The target is a helix-turn-helix domain protein.

Target sequence: MGGNAYTDGLNYDLIKKAVHGEKDALEEILRVYEPFHNALVTREVIGPDGKIHKEIDEDKKIQVQMHLLEVIQTKWRELI

Starting minibinder: SSEEKEKLRDKLIEQYEDLTSRVFAGIFEVMEEDNKNLSEEEKNKKVQEFFKIWESKAEEIIELLEKLEKLQ

Structure prediction before any mutation:
Amino acid sequence: MGGNAYTDGLNYDLIKKAVHGEKDALEEILRVYEPFHNALVTREVIGPDGKIHKEIDEDKKIQVQMHLLEVIQTKWRELI
Amino acid sequence: SSEEKEKLRDKLIEQYEDLTSRVFAGIFEVMEEDNKNLSEEEKNKKVQEFFKIWESKAEEIIELLEKLEKLQ
Repeated sequence: MGGNAYTDGLNYDLIKKAVHGEKDALEEILRVYEPFHNALVTREVIGPDGKIHKEIDEDKKIQVQMHLLEVIQTKWRELI
Repeated sequence: SSEEKEKLRDKLIEQYEDLTSRVFAGIFEVMEEDNKNLSEEEKNKKVQEFFKIWESKAEEIIELLEKLEKLQ
């Protein structure tokens, strides 16, 4: 039970900082979302041994991370 | 088939991205409205409500992905 990072780590002040371009806030948001992103982009593949293996689709992980950043940074551009 | 499964995975990822965009749009509205009448604590409470909605729906999407992996 490593604490609920989503509720404890995401709040108005953090989003406000990220929207105003504070890079540490953007990085913290990515860190908080990373377990969900990993779960979202994990797939099962059949390996050469015929057994099912789990792997992270790294291209899709970058996709969803970049999408989150773009959502926030588009708002930042509107404010400046 | 494997191709159909991949297309459904892509659709669910798109739904997650749409969910995230909509949740953050709501949060941004709180930030815009709120300079006039809401305290910082009230703003934070509204933002937390959006994240609760996000968490619930994001978990549903992950559950669907897990079920998808078990098909075929």

All structures here were computed, so every effect on binding is a prediction, not a measurement.

## Step 1: R9L/D10E

R9L/D10E sharply decreased predicted affinity. In the starting binder, R9 lay against target R43 and D10 formed a salt bridge with target K60. The variant could not be placed reliably on the target, leaving no new contacts to explain the loss. The starting design remained the incumbent.

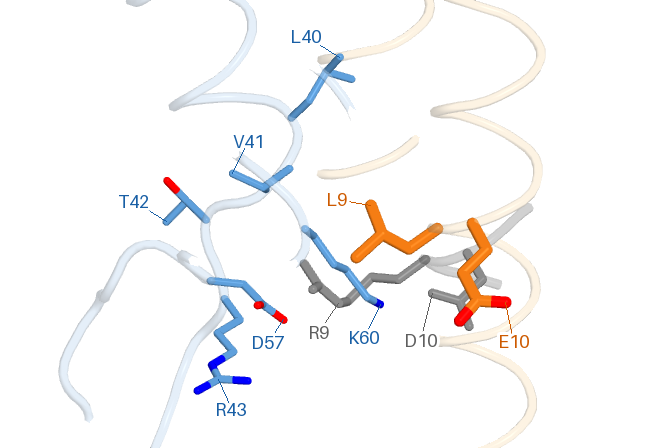
R9L/D10E near target R43, D57 and K60, with old side chains gray, new ones orange and target residues blue. Each close-up shows one of several predicted models, with close polar atoms joined by dashes; the text follows the consensus of the predictions, so the two can differ.

## Step 2: E17I/E69K

Predicted affinity was lower with E17I/E69K. Binder I17 still reached target H67 but lost the glutamate's contact with V64 and hydrogen bond to Q63. Binder K69 left target R43 and E44 and sat near target K54, a like charge. Either change could have hurt, and neither was kept.

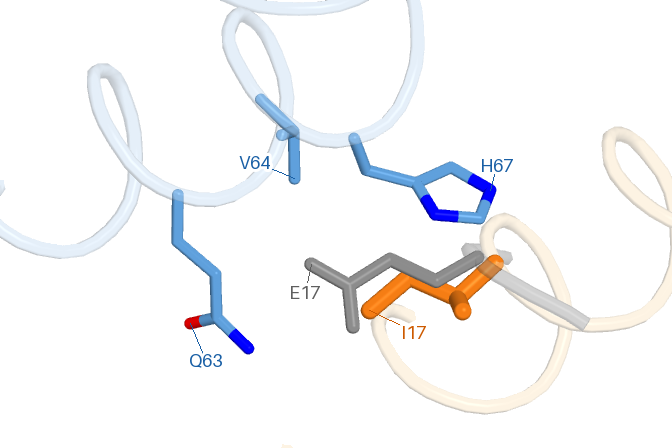
E17I beside target Q63, V64 and H67.

## Step 3: F24L/E32Q

F24L/E32Q was predicted to be tolerated, but did not displace the incumbent. Binder F24 had spanned target I15, Y33, L68, V71 and I72, whereas leucine reached only V71; Q32 lost the salt bridge to target K75. Binder F28 gained target L79, but the contacts hardly explain why so little was paid.

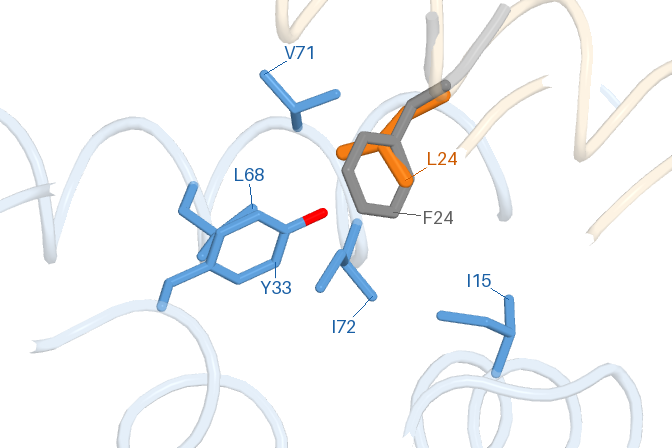
F24L among target I15, Y33, L68, V71 and I72.

## Step 4: R9Y/E17M

With R9Y/E17M, predicted affinity increased, and this variant became the incumbent. Binder Y9 rested against both target R43 and K60, without putting a positive charge beside them. M17 gave up a hydrogen bond but lay along target Q63, V64 and H67, where a flexible nonpolar chain plausibly fits well. Neither swap can claim the gain alone.

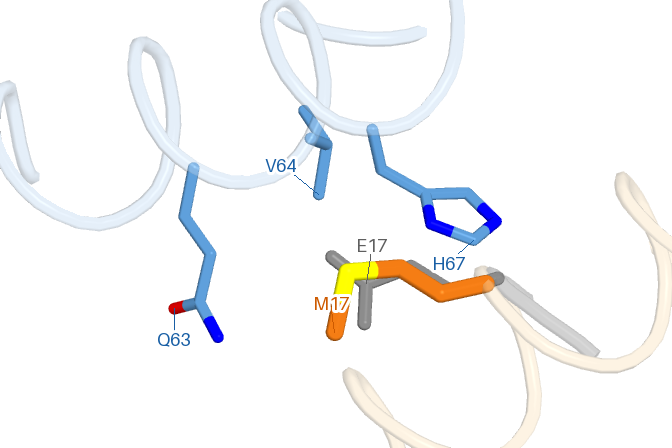
E17M beside target Q63, V64 and H67.

## Step 5: F28I/E40D

F28I/E40D was predicted to be damaging. Binder I28 kept target V19 but exchanged V71 and K75 for I72. D40, a carbon shorter than glutamate, lost the salt bridge to target K16 and only grazed Y12. Both swaps shortened the binder's reach, which may explain the cost.

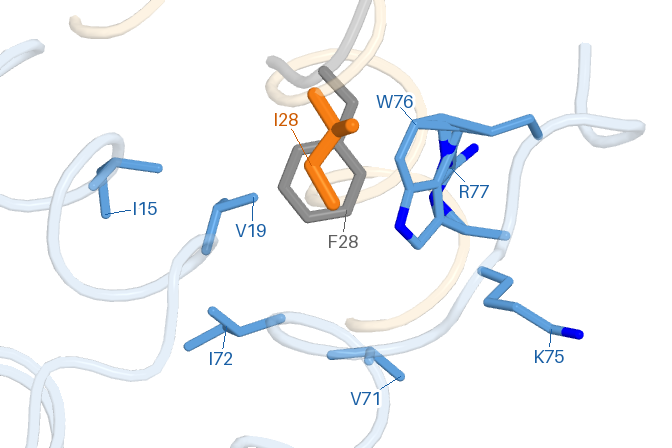
F28I near target V19, V71, I72 and K75.

## Step 6: Y9I/M31W

Swapping in Y9I/M31W lowered predicted affinity. Binder I9 touched target K60 but no longer R43. W31 retained the packing against target Y12, I15 and K16 and added a hydrogen bond to Y12, while binder F28 lost target V71. The added bond apparently did not offset the other changes.

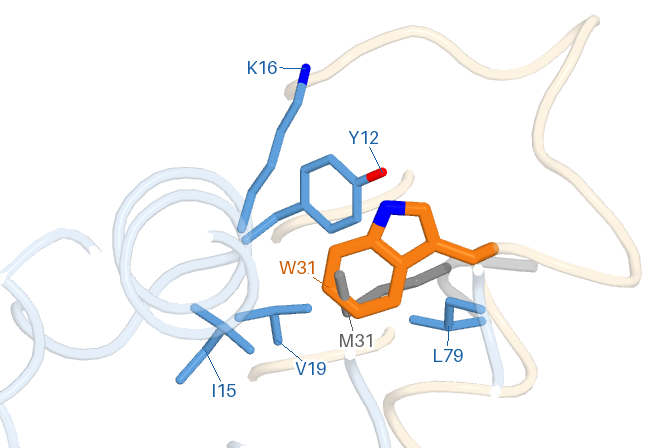
M31W beside target Y12, I15 and K16.

## Step 7: Y9R/N44Q

Y9R/N44Q left predicted affinity essentially unchanged, and the incumbent stood. Binder R9 formed a salt bridge with target D57 and a hydrogen bond to the V41 backbone, while Q44 lost the bond to target Y12's backbone. That arginine could return hints that M17 mattered more in step 4, though the second swap clouds the comparison.

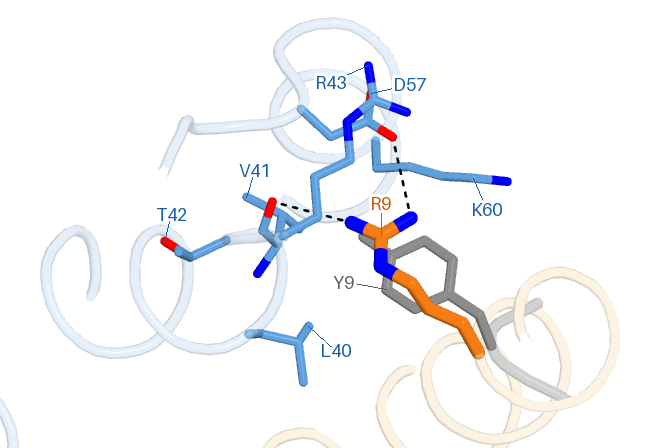
Y9R near target V41, R43 and D57.

## Step 8: D10L/Y16I

Predicted affinity was far lower for D10L/Y16I, and no dependable complex emerged. Leucine could not replace binder D10's salt bridge with target K60. Isoleucine removed a ring that had contacted target F36, H37, L40 and V64, along with its hydrogen bond to H37. The two effects cannot be separated.

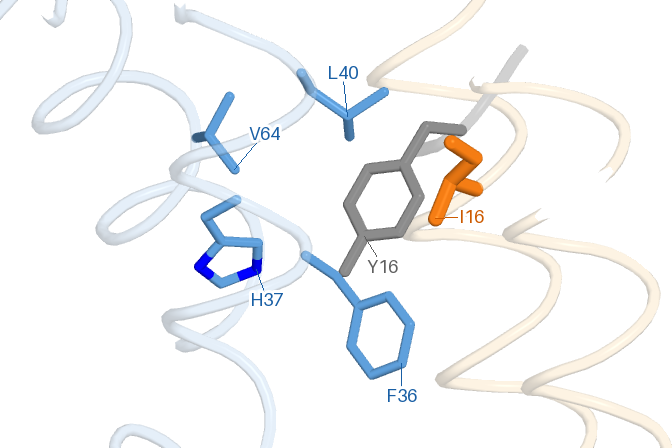
Y16I near target F36, H37, L40 and V64.

## Step 9: M31S/A58W

M31S/A58W decreased predicted affinity. Binder W58 reached target Y6 and Y33 as well as F36, but the small, polar S31 gave up target Y12, I15 and K16. Binder F28 also came away from target V19 and V71. The new aromatic packing seemingly could not compensate.

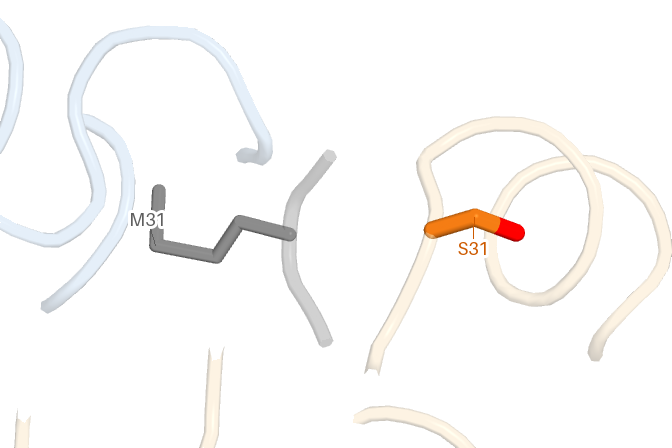
M31S, with the old binder superimposed on the new pose.

## Step 10: Y9Q/F24I

The pair Y9Q/F24I was predicted to be damaging. Binder Q9 traded packing against target R43 and K60 for hydrogen bonds to the backbone of L40 and T42. I24 held target V71 and I72 but lost L68, and binder E6 lost its salt bridge to target R43. The losses were too scattered to blame one swap.

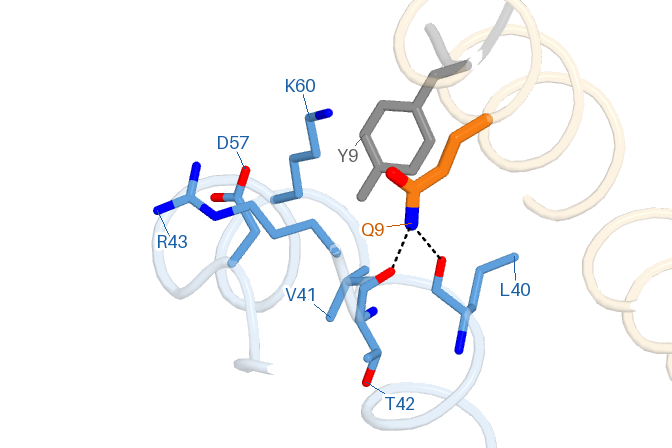
Y9Q near target L40, T42, R43 and K60.

## Step 11: Y9Q/I27Y

Y9Q/I27Y also gave lower predicted affinity. Binder Q9 made the same backbone bonds, and Y27 found target W76 where isoleucine had only brushed I15. Binder F28 lost target V19 and V71. Both Q9 variants lost the bridge from binder E6 to target R43, a possible shared cost.

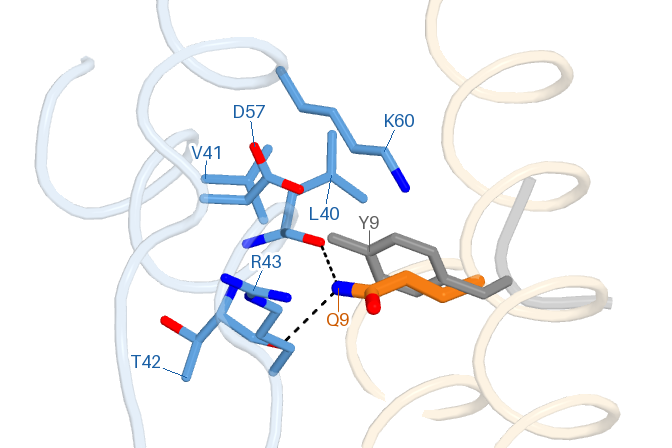
Y9Q beside target L40, T42 and R43.

## Step 12: Y16A/N44D

Y16A/N44D was predicted to be advantageous, and both swaps joined Y9 and M17 in the incumbent. Binder A16 kept only target L40, while D44 preserved the hydrogen bond to target Y12's backbone. Binder T20 gained target Y33, I27 gained target I15, and E55 bonded to target A5's backbone. Removing the ring may have let the helices settle differently, although D44 could also have contributed.

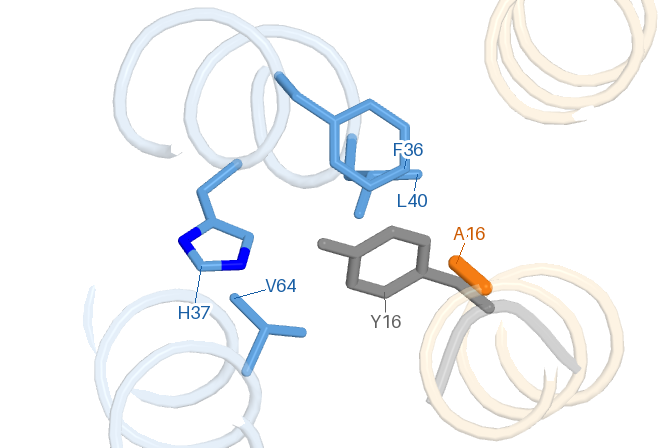
Y16A near target F36, H37, L40 and V64.

## Step 13: W54I/E59I

Predicted affinity decreased steeply with W54I/E59I. On the binder's second helix, W54 had covered target Y6, T7, Y33 and F36, and E59 had touched Y6. The variant had no trustworthy placement, but isoleucine would probably cover much less of this aromatic patch than tryptophan.

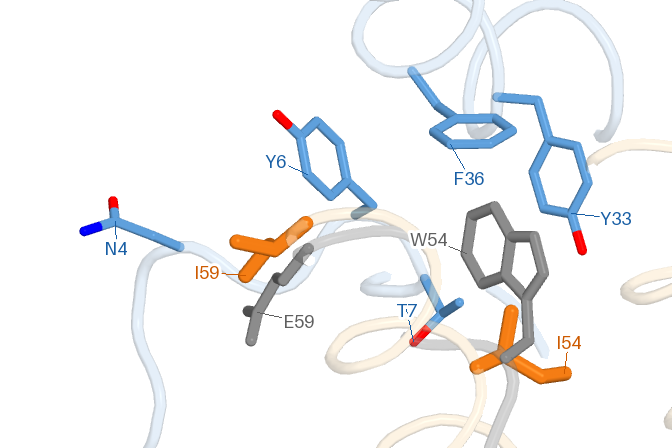
W54I/E59I near target Y6, T7, Y33 and F36.

## Step 14: F24N/M31I

F24N/M31I was predicted to be severely damaging. The binder shifted, with N24 retaining only target V71 and I31 just skimming target Y12 and V19. Since leucine had been tolerated at binder position 24 earlier, putting a polar amide into this hydrophobic patch may have mattered more than losing size, with I31 possibly adding to the cost.

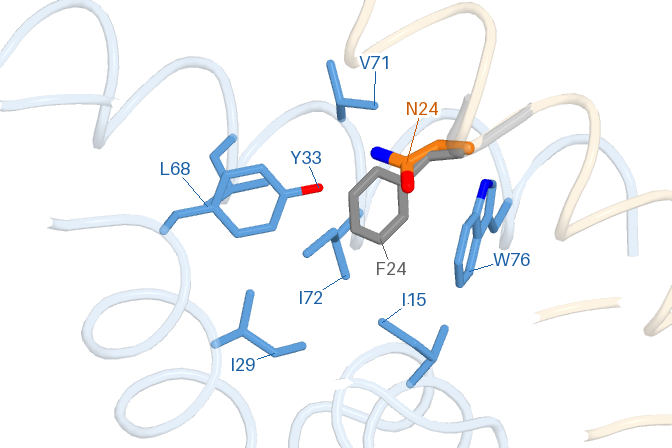
F24N among target I15, Y33, L68, V71 and I72.

## Step 15: T20S/D44L

For T20S/D44L, predicted affinity was much lower, and the binding geometry was uncertain. Serine lacks the methyl group of binder T20, which had nestled against target Y33 and H67. Leucine's side chain cannot hydrogen-bond to target Y12's backbone, but Q44 had lost that bond without evident cost, so it is unlikely to be the whole explanation.

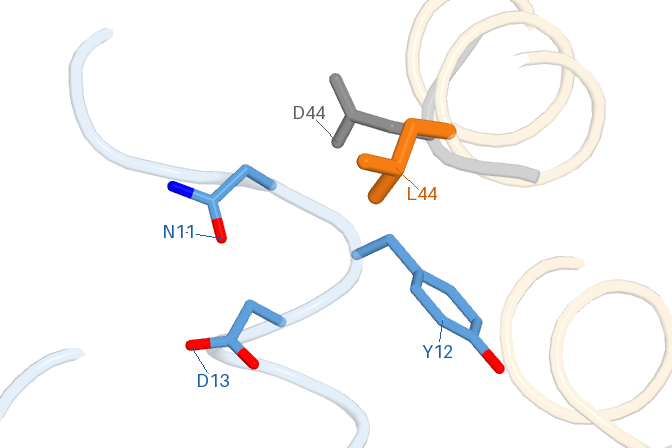
D44L near target N11, Y12 and D13, with the variant superimposed on the incumbent's pose.

## Step 16: I13L/A58D

I13L/A58D greatly decreased predicted affinity and yielded no reliable arrangement of the chains. Binder I13 had rested on target L40, and A58 on target F36. A carboxylate against that phenyl ring is the likelier problem, though leucine's altered branching may also have mattered.

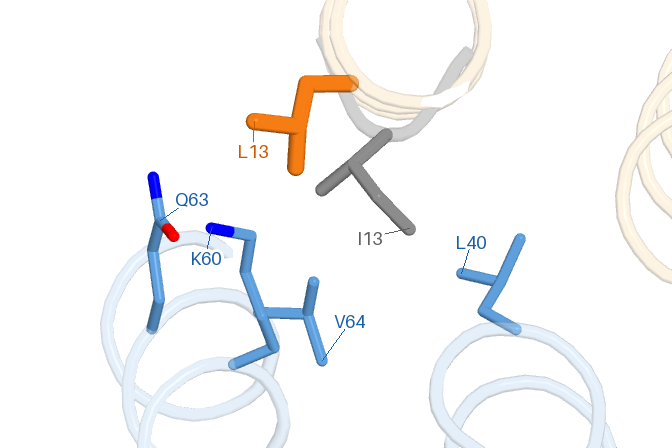
I13L near target L40, K60 and V64, with the variant overlaid on the incumbent's pose.

## Step 17: A16I/E69D

A16I/E69D was predicted to be highly damaging. Binder I16 added bulk yet still touched only target L40, and the shorter D69 lost the salt bridge to target R43. Binder T20 and I27 lost the contacts gained in step 12, consistent with the larger residue undoing that fit.

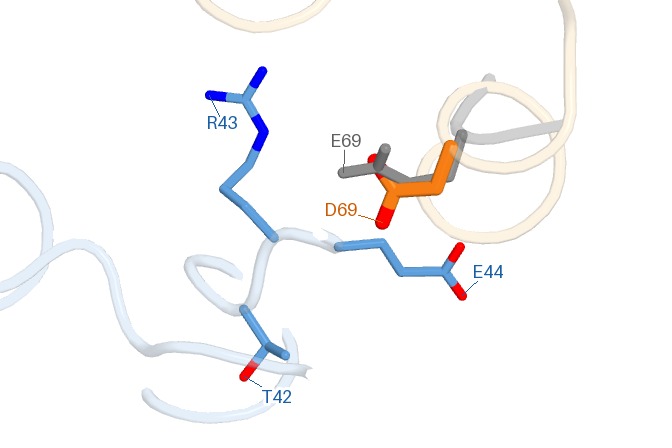
E69D beside target T42, R43 and E44.

## Step 18: A16V/F24M

With A16V/F24M, predicted affinity was far lower. Binder V16 added target F36, but M24 lost target Y33 and L68. Binder T20 again parted from target Y33, as it had with I16, suggesting that branched side chains at position 16 disturb the neighboring packing.

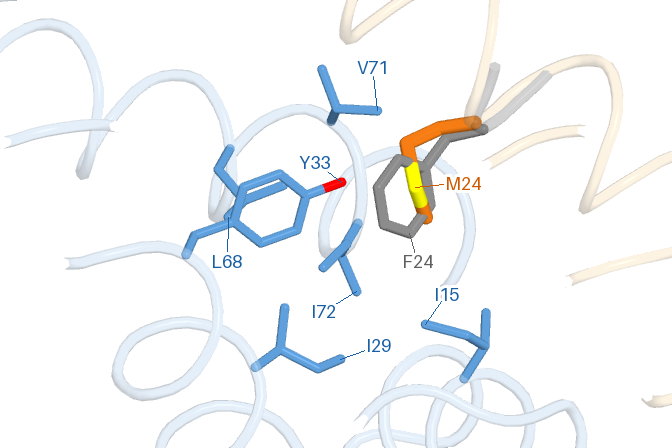
F24M among target I15, Y33, L68, V71 and I72.

## Step 19: D10P/T20V

D10P/T20V brought a large decrease in predicted affinity, with no credible bound structure. Proline removed the binder's charge partner for target K60 and probably distorted the first helix. Valine removed binder T20's hydroxyl near target Y33 and H67, at an unknown cost of its own.

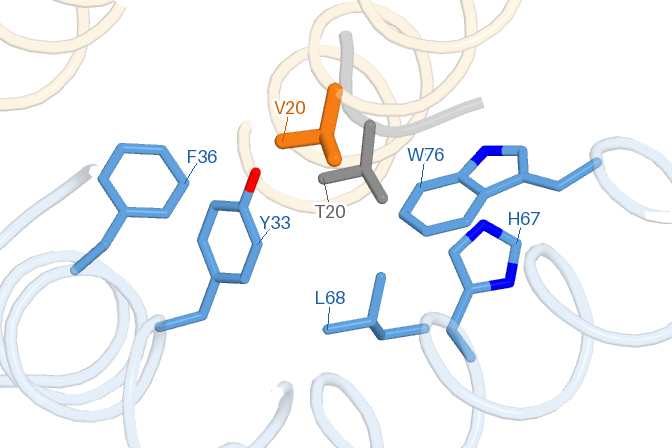
T20V near target Y33 and H67, with the variant overlaid on the incumbent's pose.

## What the target wants

The best design was the incumbent from step 12, carrying R9Y/Y16A/E17M/N44D, with higher predicted affinity than the start and a confidently modeled interface.

Final sequence: SSEEKEKLYDKLIEQAMDLTSRVFAGIFEVMEEDNKNLSEEEKDKKVQEFFKIWESKAEEIIELLEKLEKLQ

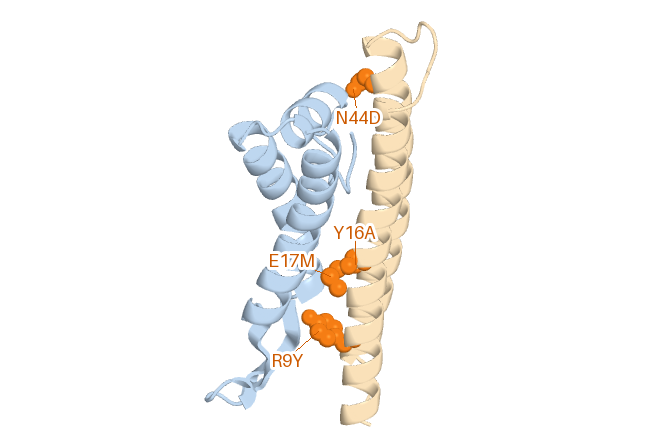
The final complex, with the target pale blue, the binder pale orange and the changed side chains as orange spheres.

The predictions favor a broad, largely nonpolar face across both binder helices. On the first, that means flexible M17 along target V64 and H67, a hydrophobic residue such as F24 against target L68, V71 and I72, and the reach of F28 and M31 around target V19. On the second, it means a large aromatic at 54 and a small nonpolar residue at 58, both against target F36. Binder position 16 fared best as alanine, and position 9 accepted tyrosine or arginine.

Around this core, the predictions favor keeping binder D10, E40 and E69 opposite target K60, K16 and R43, respectively, and a polar residue at 44 beside target Y12. They disfavor replacing binder D10, putting valine or isoleucine at 16, and placing small polar or charged residues at 24, 31 or 58. Because every step paired two swaps, these preferences for single positions remain inferences.